# Reshaping a Nanobody Surface Against a DUF3862 Domain

The target is a DUF3862 domain-containing protein from *Agathobaculum faecis*, and the binder is a nanobody.

Target sequence: MIIWLLWTSFSPFSSNIKDDGLVTLSEYNSIQNGMTYSEVIDIFGSDGENLSSVTIGDEQYHTEIYSWDGNGSLGANCNITFQGGKVVAKAQIGLE

Starting nanobody, the first baseline: EVQLVESGGGLVQAGGSLRLSCVASGITISFSLLAWYRQPPGNERDWVATIIADNTNYADSVKGRFTVSRDNAKNTLYLQMNSLEPEDTATYYCWDVFRDIWGQGTLVTVSS

Predicted structure:
């Protein structure tokens, strides 16, 4: 599934949403560039599924895409892209 | 049909500048991991630069002289090359990394 990239920063707020291990729009919106994988899963409450990885040039540029199922519409999900262990891009579809 | 097409190569004097373009068709590259590679005559392809979103990385040999960018409205990847040296002579390729799609290349020749 191709997900449109969204480069936004928001203050997180989601106290009334039941967290069944599915990523919410509020949790997704709180992800910022420079976060580590560990920081992302602390927010999401679960590990992602590695979709793809590649190293270009040097190991510091190792790039991975992880996917999480999301809360919201049917098939809601997000992808987070890490380079050198830090978030460089994110995208979501259908999260609430 | 999915294609990447490079252009902008040519003959330039040392110290000069060129801007390469890589126009994508059949896909949208706005969220792609994109790369520039170059193949000097008689050598293997070498990494030049990558871009994903606003994050850019460069090989040490071009850092400070080359700039990669993307224009999402034109679905085009660019490589601005400044302060060119004869060692920059190569065929330059763009690559959509995760889709594994390469362009056919554009030749840059830098003369002394």
């Amino acid at each position: 599934m191709i997900i449109w990239l969204l480069w936004t920063s928001f203050s997180p707020f989601s106290s009334n949403i039941k967290d069944d291990g599915l990523v919410t729009l509020s949790e997704y919106n709180s992800i910022q560039n420079g976060m580590t994988y560990s920081e992302v899963i602390d927010i999401f409450g679960s590990d992602g599924e590695n979709l793809s990885s590649v190293t270009i040039g040097d190991e510091q540029y190792h790039t991975e895409i992880y996917s999480w199922d999301g809360n919201g519409s049917l098939g809601a999900n997000c992808n987070i892209t890490f380079q050198g262990g830090k978030v460089v891009a994110k995208a979501q579809i259908g999260l609430e | 049909e999915v294609q990447l097409v490079e252009s902008g190569g040519g003959l330039v004097q040392a110290g000069g500048s060129l801007r390469l373009s890589c126009v994508a068709s059949g896909i949208t590259i706005s969220f792609s991991l994109l790369a520039w590679y170059r193949q000097p005559p008689g050598n293997e392809r070498d990494w030049v630069a990558t871009i994903i979103a606003d994050n850019t990385n460069y090989a040490d040999s071009v850092k400070g002289r080359f700039t990669v960018s993307r224009d999402n409205a034109k679905n085009t990847l660019y490589l601005q090359m400044n302060s060119l040296e004869p060692e920059d002579t190569a065929t330059y390729y763009c690559w959509d990394v995760f889709r594994d799609i390469w362009g056919q290349g554009t030749l840059v020749t830098v003369s002394s």

Every structure and outcome below is computed, not measured: models generated the interfaces, and binding effects were predicted by scoring them. Residues are numbered sequentially along each chain, not by an antibody scheme.

## 1. A53I

This design replaces the small A53 in the nanobody's CDR2 with isoleucine. In the baseline, A53 only grazes the target's V88 and A89.

The modelled interaction gets weaker, and the baseline keeps A53. Yet I53 now rests against the target's A89, and the binder's L33 also reaches I56. The contacts therefore don't explain the loss; the added bulk may carry a cost that they don't show.

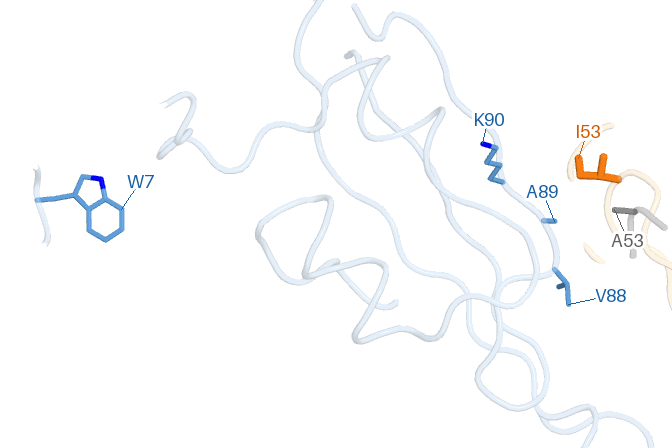
A53I beside the target's W7, V88, A89 and K90, with the old side chain in gray, the new one in orange and the target's residues in blue. Each close-up shows one of several predicted models, with close polar atoms joined by dashes; the text counts only contacts that most of the models share.

## 2. S30I

Here the substitution falls in CDR1, where S30 has no lasting contact with the target. Isoleucine is larger and greasier than serine.

The predicted binding is essentially unchanged, so the baseline stays as it was. I30 finds no lasting contact either, although the neighboring F31 now meets the target's A91. A side chain that stays off the target probably has little to offer, whatever its chemistry.

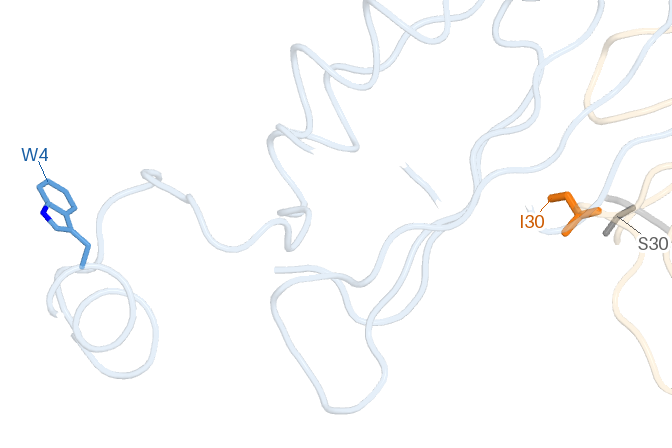
S30I, drawn with the target's W4.

## 3. N57V

N57, in CDR2, lies against the target's Y61 and hydrogen-bonds to Q83. Valine is of similar bulk but has no polar group in its side chain.

This design is expected to be a much weaker binder, and N57 is retained. The model doesn't settle on a reliable placement for the variant, so no new contacts can be read. The likely reason is that valine's side chain cannot replace the hydrogen bond to the target's polar Q83.

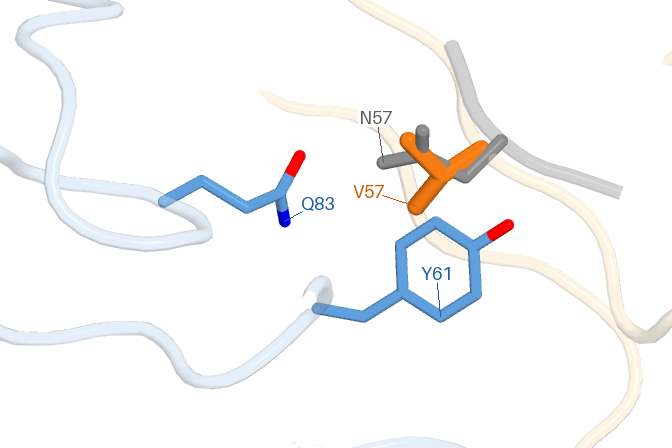
N57V, drawn with the target's Y61 and Q83.

## 4. N57D

The same CDR2 position is tried with aspartate, nearly identical to asparagine in size but negatively charged. The residue replaced is again N57, with its contact to the target's Y61 and its hydrogen bond to Q83.

Again the modelled interaction gets much weaker, and the baseline is unchanged. The variant's placement is too uncertain to interpret. Since size hardly differs, the likely problem is the exchange of a neutral amide for a charge.

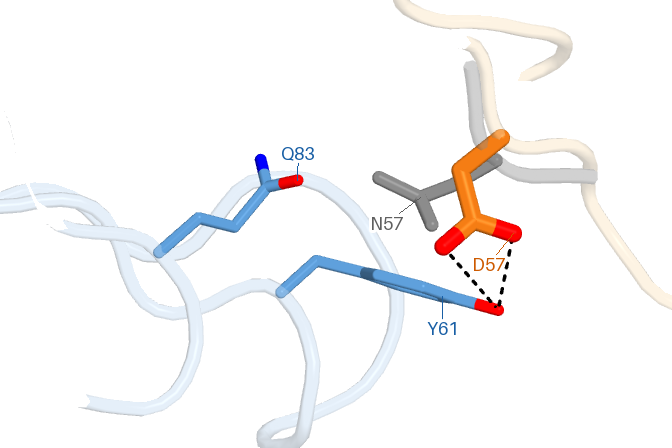
N57D, drawn with the target's Y61 and Q83.

## 5. F31P, A53L, N55G

Three substitutions arrive together. F31 in CDR1 has no lasting target contact, A53 in CDR2 grazes V88 and A89, and N55 in CDR2 sits against V88. Proline, leucine and glycine replace them.

The design is predicted to bind far more weakly, and none of the three is carried forward. Without a trustworthy interface for the variant, the damage can't be divided among them. Glycine at 55 does remove the side chain that met V88, which may contribute.

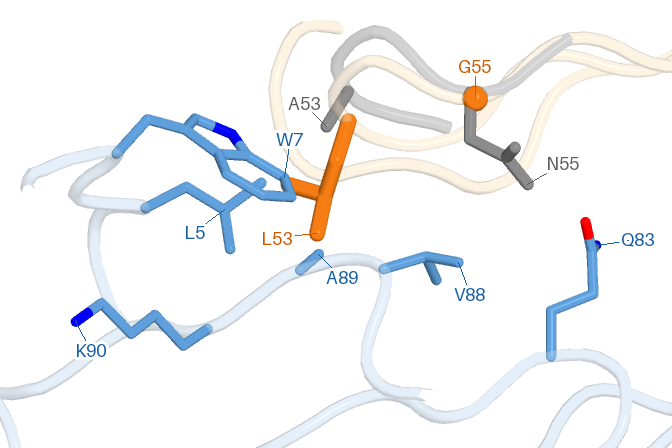
A53L and N55G, laid onto the earlier design's pose, with the target's L5, W7, Q83, V88, A89 and K90.

## 6. T50Y, Y58N, V97S

This design changes two CDR2 residues and one in CDR3. T50 touches the target's I56, Y58 just reaches Y61, and V97 lies against V54 and I56. They become tyrosine, asparagine and serine.

A weaker binder is expected, and the baseline stands. The new interface is not resolved with confidence, and the three effects can't be separated. One plausible factor is serine at 97, which is smaller and more polar than valine and so a poorer partner for the target's V54 and I56.

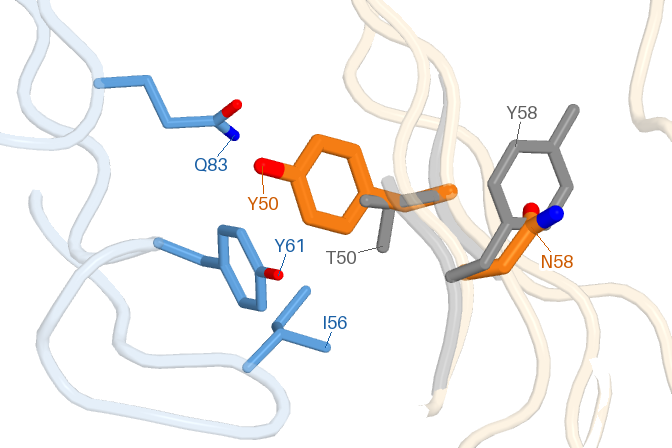
T50Y and Y58N, laid onto the earlier design's pose, with the target's I56, Y61 and Q83.

## 7. F31N, A53G, N57F

CDR1 residue F31, without a lasting contact, becomes asparagine. In CDR2, A53, at the edge of V88 and A89, becomes glycine, and N57, which touches Y61 and hydrogen-bonds to Q83, becomes phenylalanine.

Predicted binding falls sharply, so all three are dropped. The model offers no dependable view of the altered contacts. Phenylalanine, like valine, has no polar side-chain group to offer Q83, which may account for part of the loss, but the other two changes can't be cleared.

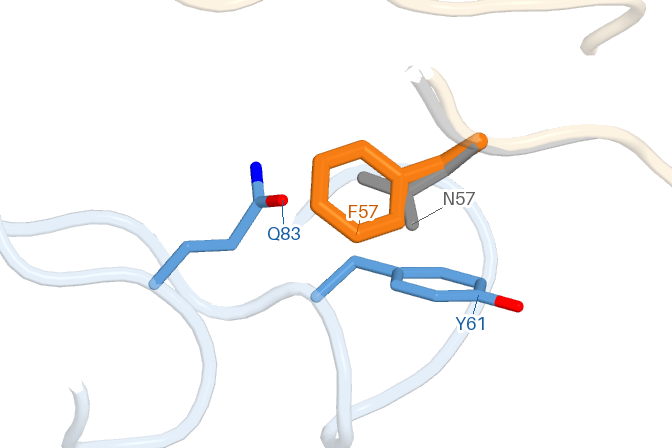
N57F, laid onto the earlier design's pose, with the target's Y61 and Q83.

## 8. V97Y

V97 in CDR3 sits against the target's V54 and I56. Tyrosine is much larger, aromatic, and carries a hydroxyl.

The modelled interaction gets stronger, and V97Y enters the baseline. Y97 keeps its contact with V54 and gains a hydrogen bond to S52. Around it, the binder's L33 shifts from T63 to I56 and W95 also meets I56, while Y37 and T50 lose their hold there. Tyrosine probably suits this spot because it can serve a greasy neighbor and a polar one at once.

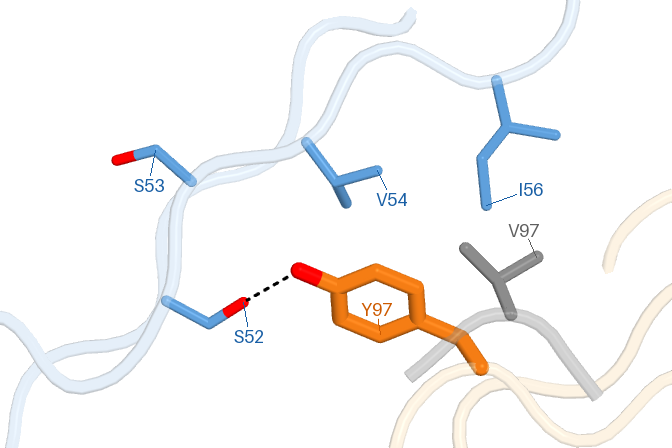
V97Y, drawn with the target's S52, S53, V54 and I56.

## 9. F31Y, N57M, F98I

In the new baseline, F31 of CDR1 touches the target's A91, N57 of CDR2 still pairs with Y61 and Q83, and F98 of CDR3 lies against I65. This design makes them tyrosine, methionine and isoleucine.

It is expected to be a much weaker binder, and the baseline holds. The variant's contacts can't be read reliably. Methionine gives up asparagine's amide and isoleucine gives up an aromatic ring; either could hurt, and the design doesn't say which does.

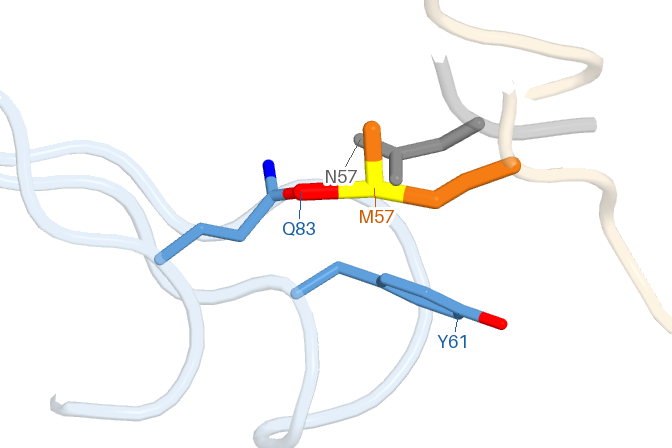
N57M, drawn with the target's Y61 and Q83.

## 10. T50S

T50 in CDR2 now makes only slight contact with the target's I56. Serine keeps the hydroxyl but loses a methyl group.

For so small a substitution, the predicted weakening is large, and T50 stays. S50 still brushes I56, and the binder's L33 even picks up T63. Nothing in these contacts accounts for the result.

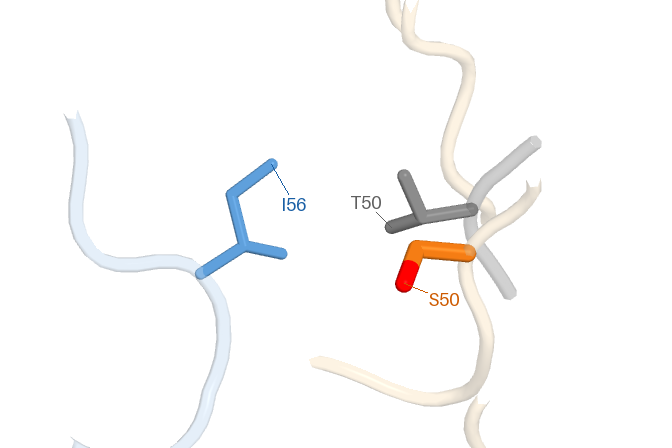
T50S, drawn with the target's I56.

## 11. Y58F

Y58, also in CDR2, lies at the margin of the interface, just touching the target's Y61. Phenylalanine keeps the ring and drops the hydroxyl.

The modelled interaction neither gains nor loses appreciably, and the baseline keeps Y58. F58 makes the same faint contact with Y61, so the hydroxyl is probably not doing much here.

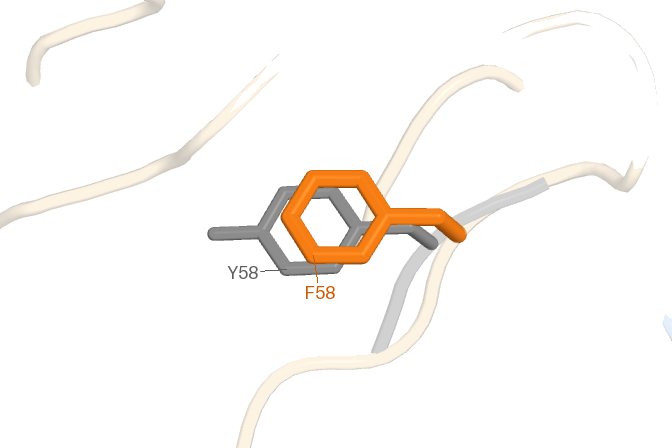
Y58F, with no target residue close enough to be drawn.

## 12. Y97N

This design returns to CDR3, where the baseline's Y97 hydrogen-bonds to the target's S52 and lies against V54. Asparagine is polar but smaller and not aromatic.

The modelled interaction gets much weaker, and Y97 remains. N97 preserves the hydrogen bond to S52 but loses V54, while the binder's I52 gains contact with I65. The hydrogen bond alone evidently doesn't suffice in the model; the missing aromatic bulk is the likely reason.

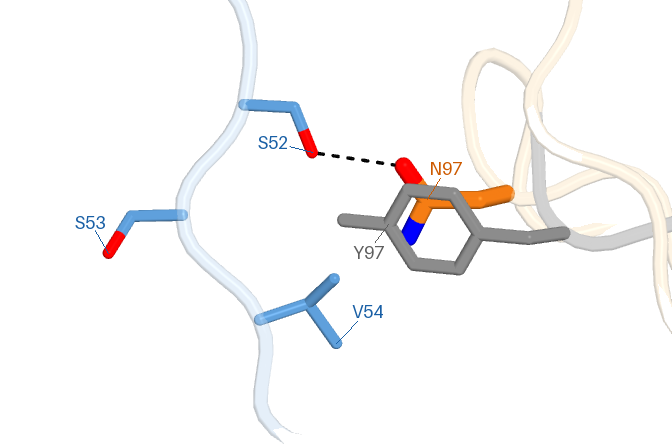
Y97N, drawn with the target's S52, S53 and V54.

## 13. L33I, N57D, Y97F

One residue changes in each CDR. L33 touches the target's I56, N57 engages Y61 and Q83, and Y97 engages S52 and V54. The replacements are isoleucine, aspartate and phenylalanine.

Much weaker binding is predicted, and the baseline is kept. The model gives no firm interface to compare. N57D was strongly unfavorable by itself in the earlier baseline, so it may weigh heavily here, but the effects of L33I and Y97F remain unknown.

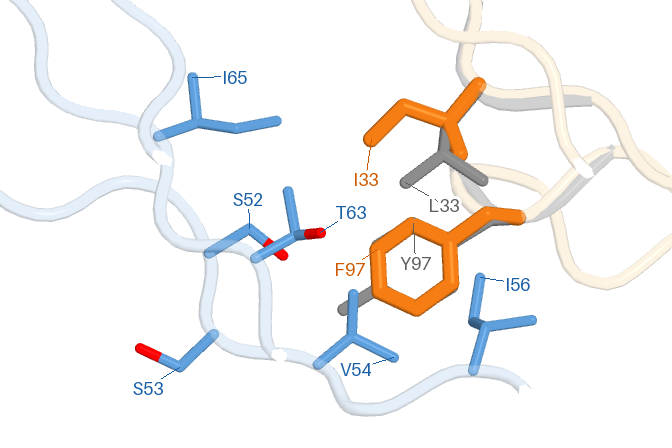
Y97F and L33I, laid onto the earlier design's pose, with the target's S52, S53, V54, I56, T63 and I65.

## 14. I52L, N55H, N57M

All three substitutions are in CDR2. I52 lies against the target's T81, N55 touches V88 and hydrogen-bonds to Q83, and N57 contacts Y61 and also hydrogen-bonds to Q83. They become leucine, histidine and methionine.

This design, too, is expected to bind far less well, and the baseline is untouched. Its interface is poorly defined. Two residues that serve Q83 change at once, which may explain the loss, though no single substitution can be blamed.

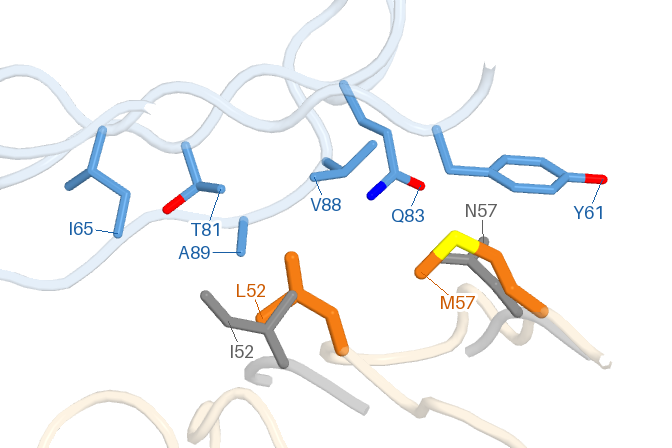
I52L and N57M, drawn with the target's Y61, I65, T81, Q83, V88 and A89.

## 15. L33F, T50S, Y58F

L33 in CDR1, touching the target's I56, becomes phenylalanine. In CDR2, T50, barely at I56, becomes serine, and Y58, barely at Y61, becomes phenylalanine.

A stronger binder is expected, and all three enter the baseline. F33 now spans V54, I56 and T63, and Y97 adds contact with I56; S50 and F58 touch the target as lightly as before. The larger aromatic at 33 probably helps cover this greasy patch, but L33F was never tried alone, so the gain belongs to the set.

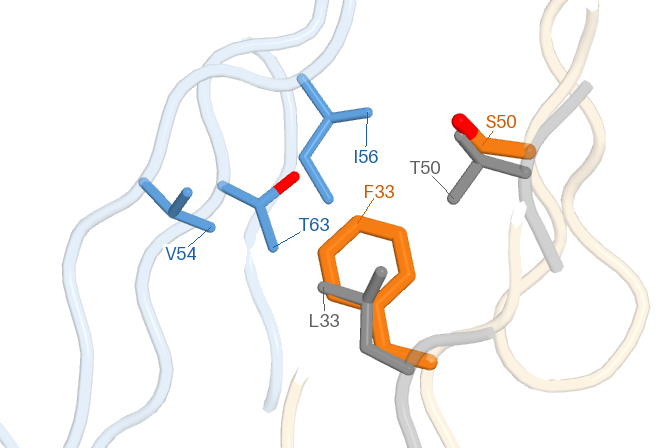
L33F and T50S, drawn with the target's V54, I56 and T63.

## 16. F33Y, I52V, F58D

F33 in CDR1 covers the target's V54, I56 and T63; in CDR2, I52 lies against T81 and F58 grazes Y61. They become tyrosine, valine and aspartate.

The modelled interaction gets weaker, and the baseline stands. Y33 keeps all its partners and adds a hydrogen bond to T63, while V52 and D58 hold their old contacts. What disappears is a hydrogen bond from the binder's framework residue K63 to Y61. The new negative charge at 58 may disturb that area, but the three substitutions can't be separated.

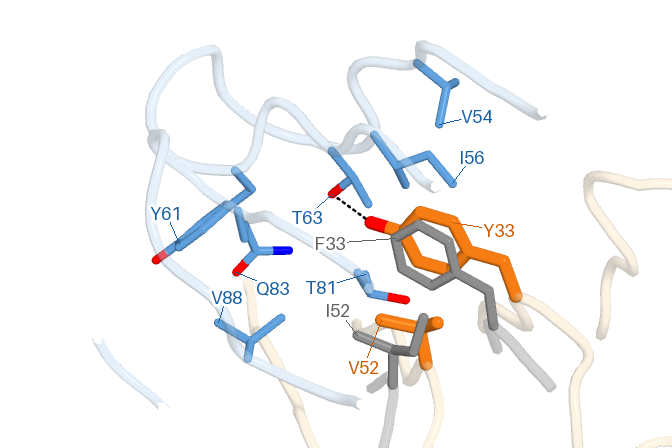
F33Y and I52V, drawn with the target's V54, I56, Y61, T63, T81, Q83 and V88.

## The best design

The best design is the one that combines V97Y with L33F, T50S and Y58F. It is predicted to bind far more strongly than the starting nanobody, though its modelled interface earns only moderate confidence.

Final nanobody sequence: EVQLVESGGGLVQAGGSLRLSCVASGITISFSFLAWYRQPPGNERDWVASIIADNTNFADSVKGRFTVSRDNAKNTLYLQMNSLEPEDTATYYCWDYFRDIWGQGTLVTVSS

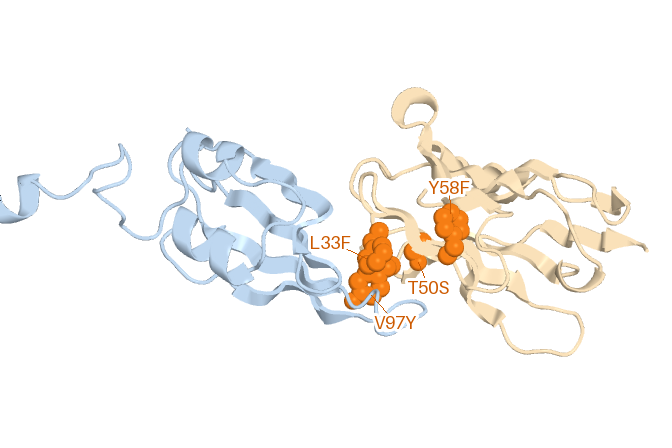
The whole final complex, with the target in pale blue, the nanobody in pale orange and the side chains that differ from the start as orange spheres.

## What this target wants from a binder

The predictions favor broad, partly aromatic cover over the target's V54, I56 and T63, with polar partners at its edges. At binder position 97, tyrosine is favored over valine and clearly over asparagine: the side chain should be large and aromatic, and able to hydrogen-bond near S52. Whether the hydroxyl is essential is unsettled, because phenylalanine was tried only in company. At 33, phenylalanine belongs to the best set, but its own share is unproven.

Position 57 gives the firmest warning. Asparagine sits between Y61 and Q83, and both valine and aspartate alone are strongly disfavored; every combination that replaced it also did badly. The predictions favor keeping a neutral amide there and avoiding greasy or charged substitutes. N55, which shares Q83 in the final model, is best left alone, though it was never tested singly.

W47 and W95 contact I56 in the final model, F98 meets I65 and I52 meets T81. These look worth preserving, with evidence from contacts or mixed designs only. At 53, isoleucine is disfavored, so a small residue is the safer choice. Positions 30 and 58 tolerate the single changes tried, S30I and Y58F, without clear benefit. Position 50 calls for caution: serine is strongly disfavored alone yet present in the best design, so its effect seems to depend on its neighbors.